# Fitting a minibinder to a VbhA domain

The surface this binder covers is mostly helical, with leucines and valines lying among charged side chains and a loop alongside. It belongs to a bacterial antitoxin VbhA domain-containing protein. The binder is a helical chain of 79 residues whose second helix supplies most of the starting interface.

Target sequence: MSPASTSTHPADTYEDILAALSPQERRLVHDVVVSGAIEGYTPDRESVARLADLASGKITGDQYRAELLASVRHHAQP

Starting binder: MSFREEIRELREELKKDPFLIKFFFRIYSLFIFAKERGEKSPDELKAERKSFLREIREAVPPEEADRIERMQEILDRLL

In silico complex, binder last:
């Protein structure tokens, strides 16, 4: 079964990510996501996936910050 | 103007730039997680946030720096 299938809806594209987390990790990620969505923004799947990686320890806070800084530097290039 | 209105206004401005709204979410998420884990004091987290946002300010054009400072001000009140 190919993992290349495309997700259909932004709000539904990360529920499987949340379901894979421990109950404590899922609550933390969900609370952050709901807080942002209350202000009228629903995060994309990639943002939720990176947050879940942070919550589960797959990446460190240093790695998360380094990737974020790199993305800003790339976006800001002329 | 209430703090909730200030947050709403900033987010409405950021929505016009898909990169900036994602950036705000990712910074907010990082520091909320650090706060909830309780591994560092509020003062340590504020210093780390200030240092990281300074690096961001140095990486963006001058016309974007005001938005980064506004983000920092809002994060300081949220966290």
């Amino acid at each position: 079964m190919s993992p290349a299938s495309t997700s259909t809806h932004p709000a539904d594209t990360y529920e499987d990510i949340l379901a894979a987390l421990s109950p404590q990790e899922r609550r933390l990620v969900h609370d952050v996501v709901v807080s942002g969505a209350i202000e009228g923004y629903t995060p994309d799947r990639e943002s939720v996936a990176r947050l879940a990686d942070l919550a589960s320890g797959k990446i460190t806070g240093d790695q998360y910050r380094a990737e974020l800084l790199a993305s800003v530097r790339h976006h800001a290039q002329p | 103007m209430s703090f909730r209105e200030e947050i709403r206004e900033l987010r409405e401005e950021l929505k016009k730039d898909p990169f900036l709204i994602k950036f705000f979410f990712r910074i907010y998420s990082l520091f909320i997680f650090a706060k909830e884990r309780g591994e560092k004091s509020p003062d340590e987290l504020k210093a780390e946030r200030k240092s990281f946002l300074r690096e961001i300010r140095e990486a963006v054009p001058p016309e974007e720096a005001d938005r980064i400072e506004r983000m920092q001000e809002i994060l300081d009140r949220l966290l």

All structures and outcomes here are computed predictions, and none has been measured. Each design is built from and compared with the working design, the best so far. Target residues are always called so; all others are the binder's.

## The central helix

Problem: What do S29P, L30F and R37T do in helix 2?

Solution: Predicted affinity is far lower. T37 loses the arginine's hydrogen bonds to the backbone of target L54 and A55. P29 and F30 reach additional target residues, but proline lacks a backbone NH and may strain the helix.

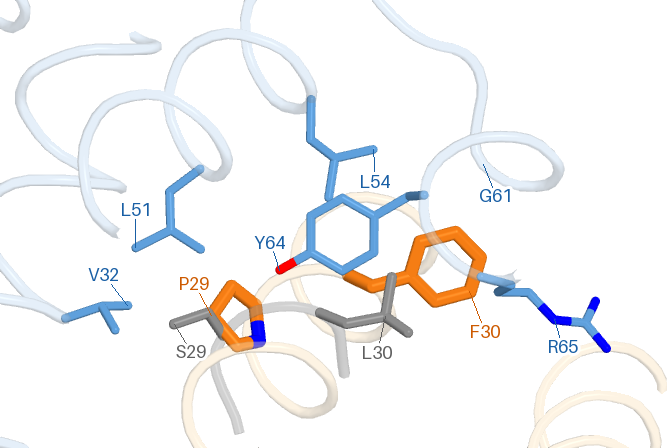
L30F and S29P near target V32, L51, Y64 and R65, with old side chains gray, new ones orange and target residues blue. Throughout, dashed lines are the polar contacts of just the one model drawn; the text follows the consensus of the predictions, so the two can differ.

Problem: How does the same helix respond to F23K and F33L?

Solution: The pair gives much lower predicted affinity. K23 keeps target V72 but leaves target L68, while L33 withdraws from target V29, V32 and L51. A charge beside a nonpolar patch may be costly, though neither mutation is tested alone.

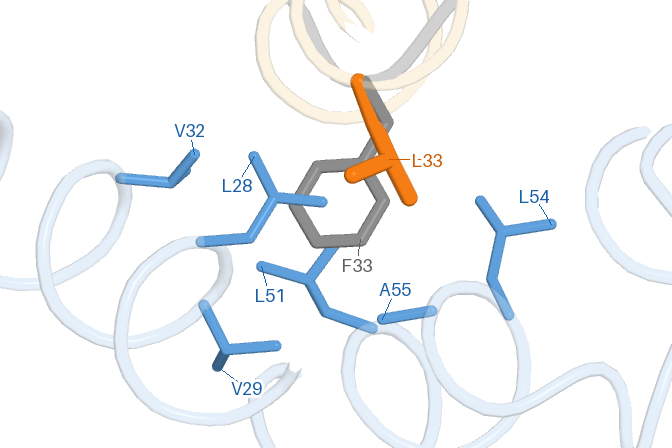
F33L among target L28, V29, V32, L51, L54 and A55.

Problem: What about F19H and I21Y, early in helix 2?

Solution: Predicted affinity drops sharply. H19 retains only target H75, giving up target S71 and V72. Y21 adds a hydrogen bond to the backbone of target T42, but F25 loses target V33 and Y41, suggesting disturbed packing nearby.

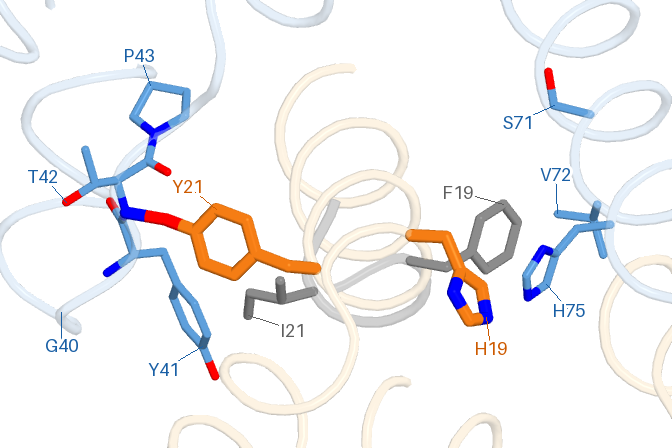
F19H and I21Y with target Y41, T42, V72 and H75.

## The flanking helices

Problem: What follows from D17E in a loop and E55L in helix 3?

Solution: The design has far lower predicted affinity. Neither acid at position 17 touches the target steadily, and L55 only grazes target L69, where glutamate rested. Y28 also loses its hydrogen bond to target S35, so the cost may be partly indirect.

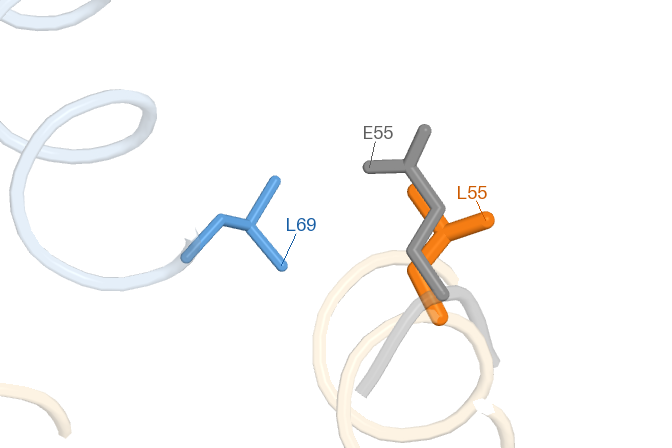
E55L beside target L69.

Problem: What happens with I21R in helix 2 and I56S in helix 3?

Solution: Predicted affinity is lower. R21 abandons target Y41, and the small, polar S56 scarcely reaches target L69 and V72. Both sites probably prefer nonpolar side chains. R37 also loses its bonds to the target backbone.

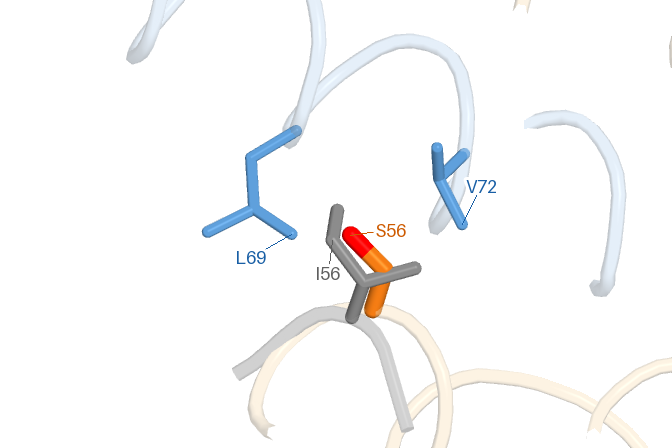
I56S beside target L69 and V72.

Problem: How do E48Y and F52Y fare in helix 3?

Solution: They lower predicted affinity greatly. Y48 settles against target R65, but Y52 leaves target L68 and merely brushes target R65 and L69. Its added hydroxyl may fit poorly beside these leucines.

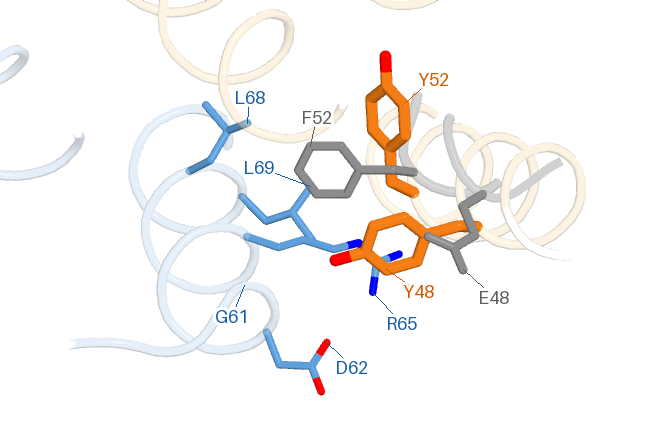
F52Y and E48Y with target R65, L68 and L69.

Problem: What comes of K15E in helix 1 and D17A in the following loop?

Solution: The result is lower predicted affinity. K15 lies against target G40 and hydrogen bonds to its backbone, whereas E15 has no lasting contact, perhaps because a carboxylate cannot replace lysine as a donor. Position 17 still lacks a steady partner.

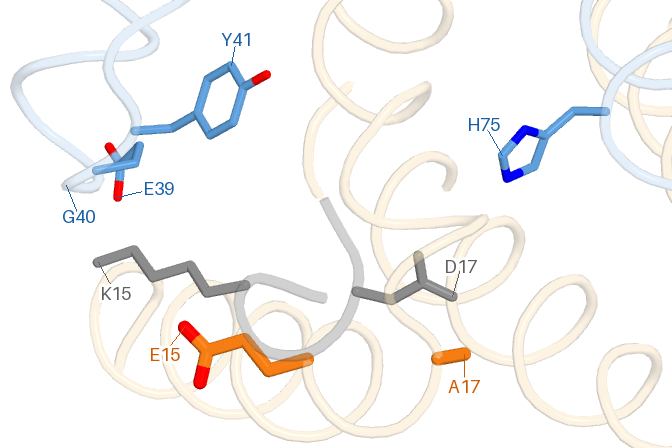
K15E and D17A with target E39, G40, Y41 and H75.

## Around target S47, Y64 and L68

Problem: What do R26Q and F33L in helix 2 do alongside F52L in helix 3?

Solution: Predicted affinity is higher, and all three mutations enter the working design. Q26 trades a salt bridge with target E46 for a hydrogen bond to target R50, keeping the bonds to target S47 and Y64. K22 now pairs with target E46. A neutral amide may suit the neighborhood of target R50 better than another positive charge. Both leucines touch less than the rings did, with L33 retaining target L28, L54 and A55, and L52 target R65 and L69. No single mutation can take the credit.

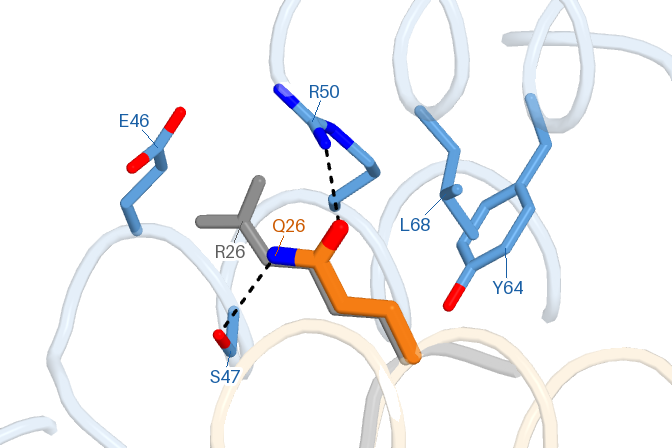
R26Q among target E46, S47, R50, Y64 and L68.

Problem: Where do F25Y and I27R in helix 2, with L52V in helix 3, lead?

Solution: Predicted affinity is far lower. The complex cannot be modelled reliably, so contacts cannot explain the drop. In the working design, F25 nestles among target V32, V33, Y41, P43 and S47, a largely nonpolar site that might resist a hydroxyl. I27 skims target L68, and L52 meets target R65 and L69.

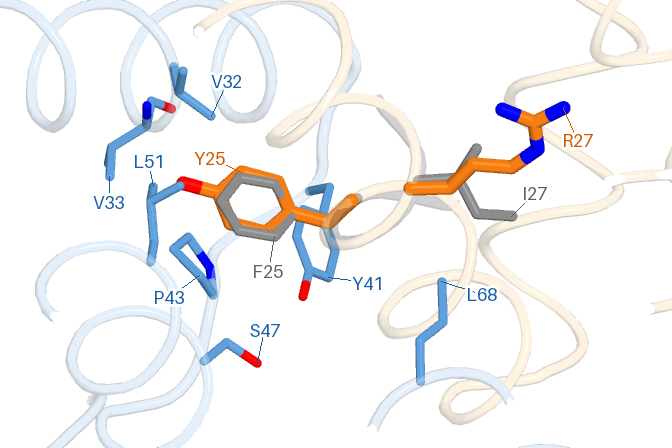
F25Y and I27R with target V32, V33, Y41, P43 and L68.

Problem: What is the effect of F23L and Q26R in helix 2, plus R57L in helix 3?

Solution: Predicted affinity is about unchanged, and the working design stays. L23 covers target L68 and V72 in place of target S71, V72 and H75, while F19 picks up target S71 and V72, possibly compensating. R26 exchanges target R50 for target E46. Position 57 has no steady contact either way.

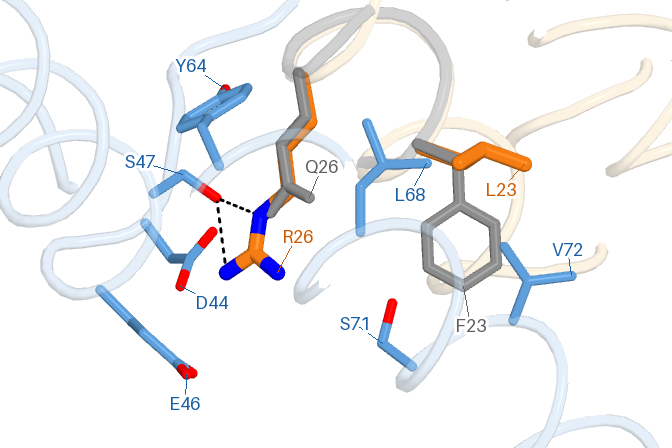
Q26R and F23L with target E46, S47, Y64, L68 and V72.

Problem: And F23Y and Y28F in helix 2, with L52A in helix 3?

Solution: Together they lower predicted affinity. Y23 shifts from target S71 and H75 toward target L68. F28 lacks the hydroxyl that bonded to target S35, and A52 no longer reaches target L69. Either loss could contribute.

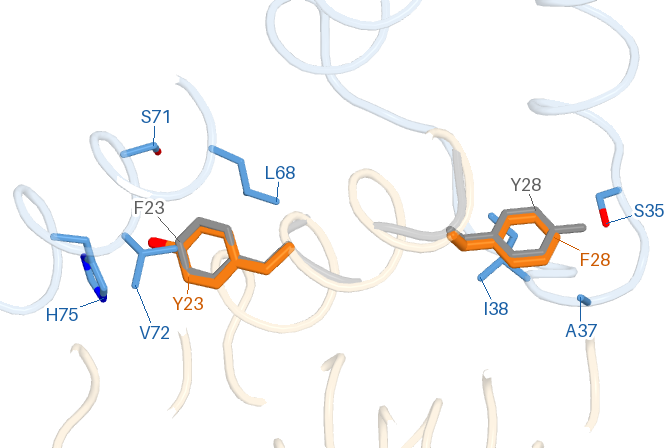
F23Y and Y28F with target S35, A37, I38, L68 and V72.

Problem: How do Q26Y and L33M in helix 2 combine with E55D in helix 3?

Solution: Predicted affinity falls steeply. Y26 rests on target S47 but loses glutamine's hydrogen bonds to target S47 and R50. The shorter D55 keeps a salt bridge with target R65 and drops the one with target R73. These losses appear to outweigh M33's added contact with target L51.

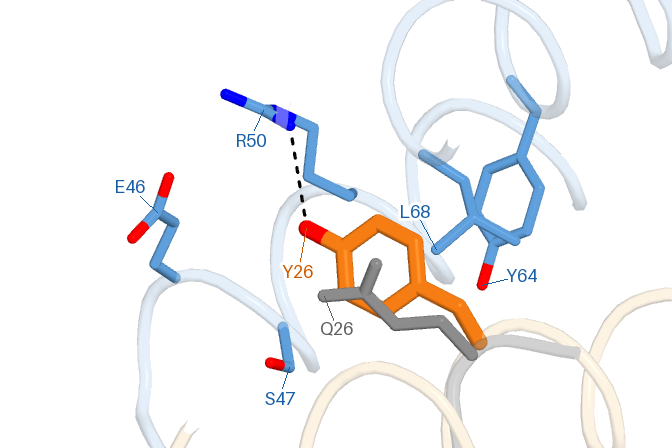
Q26Y among target S47, R50, Y64 and L68.

Problem: What if Q26Y comes with its helix 2 neighbor F24V?

Solution: Again, predicted affinity is much lower. Y26 touches target S47, R50, Y64 and L68 without hydrogen bonding, and V24 loses the ring's contact with target I38. The repeated drop suggests that tyrosine fits position 26 poorly, although it is never tested alone.

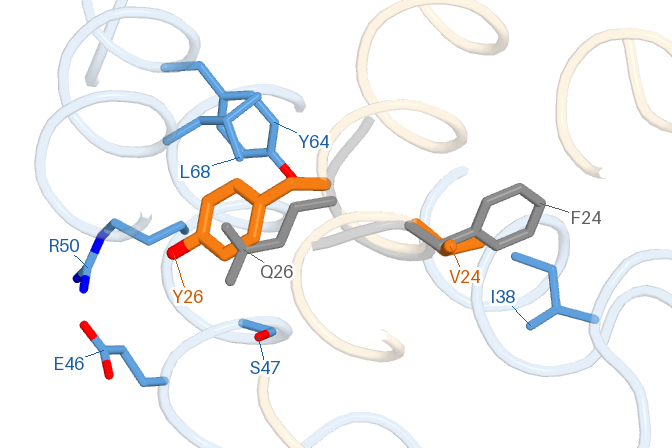
Q26Y and F24V with target I38, S47, R50 and Y64.

## The rim of the interface

Problem: What changes with I7L and R11E in helix 1 and L30M in helix 2?

Solution: Predicted affinity holds roughly level, and the mutations are not kept. E11 gives up arginine's salt bridge and hydrogen bond to target E39 and meets target I38 instead. L7 loses a faint touch on target A37, while M30 stays on target Y64. A new bond from K15 to the backbone of target E39 may compensate.

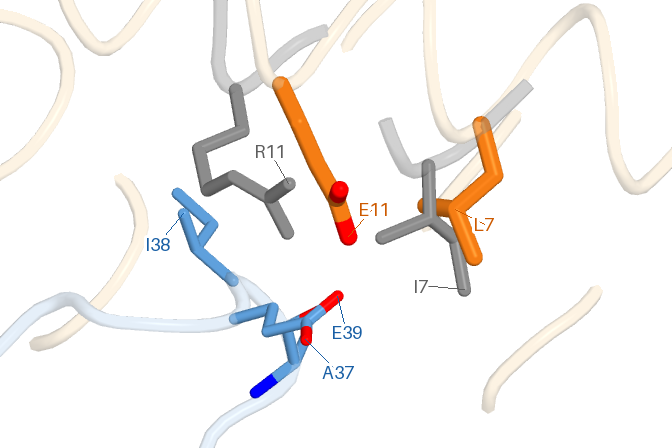
R11E and I7L near target A37, I38 and E39.

Problem: How do Q26R, S29A and R37L play out along helix 2?

Solution: Predicted affinity comes out lower. R26 again swaps target R50 for target E46, and A29 stays on target L51. L37 loses the hydrogen bond to the backbone of target A55 and only skims target L28. That is a plausible cause, since leucine's side chain cannot donate such a bond.

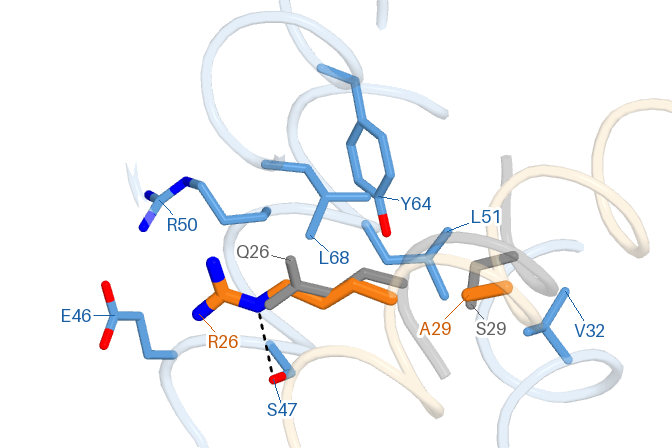
Q26R and S29A with target E46, S47, R50 and L51.

Problem: What do I32S and E36R do late in helix 2?

Solution: They give higher predicted affinity and join the working design. S32 sits against target V32, which isoleucine hardly reached. R36 lies on target D31, whereas glutamate only grazed target L28. A positive charge probably suits that aspartate, though no salt bridge is modelled and the two mutations are not separated.

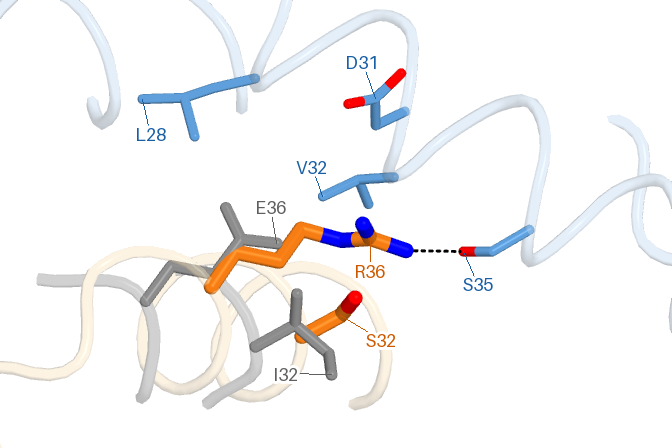
E36R and I32S with target L28, D31, V32 and S35.

## The whole interface

The best design carries R26Q, I32S, F33L, E36R and F52L. Its predicted affinity is far higher than the starting binder's, and its interface is modelled with confidence.

Final binder: MSFREEIRELREELKKDPFLIKFFFQIYSLFSLAKRRGEKSPDELKAERKSLLREIREAVPPEEADRIERMQEILDRLL

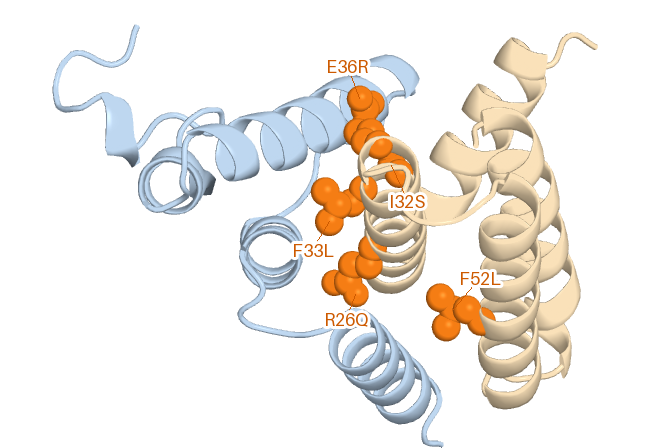
The final complex, with the target pale blue, the binder pale orange and side chains that differ from the start as orange spheres.

Because the mutations come in groups, preferences at single positions remain inferences. The predictions favor a nonpolar core: I21 on target Y41, F23 on target V72, F25 on target V33 and P43, L33 among target L28, L51 and L54, and L52 and I56 on target L69 and V72 respectively. Leucine appears large enough at positions 33 and 52.

Around that core, they favor matched polar groups: Q26 bonding to target S47 and R50, R37 to the backbone of target A55, E55 pairing with target R65 and R73, and R36 beside target D31, accompanied by a small S32. They disfavor designs with proline in the central helix, tyrosine at position 26 or 52, positive charges at position 21 or 23, small side chains at position 52 or 56, or the loss of R37.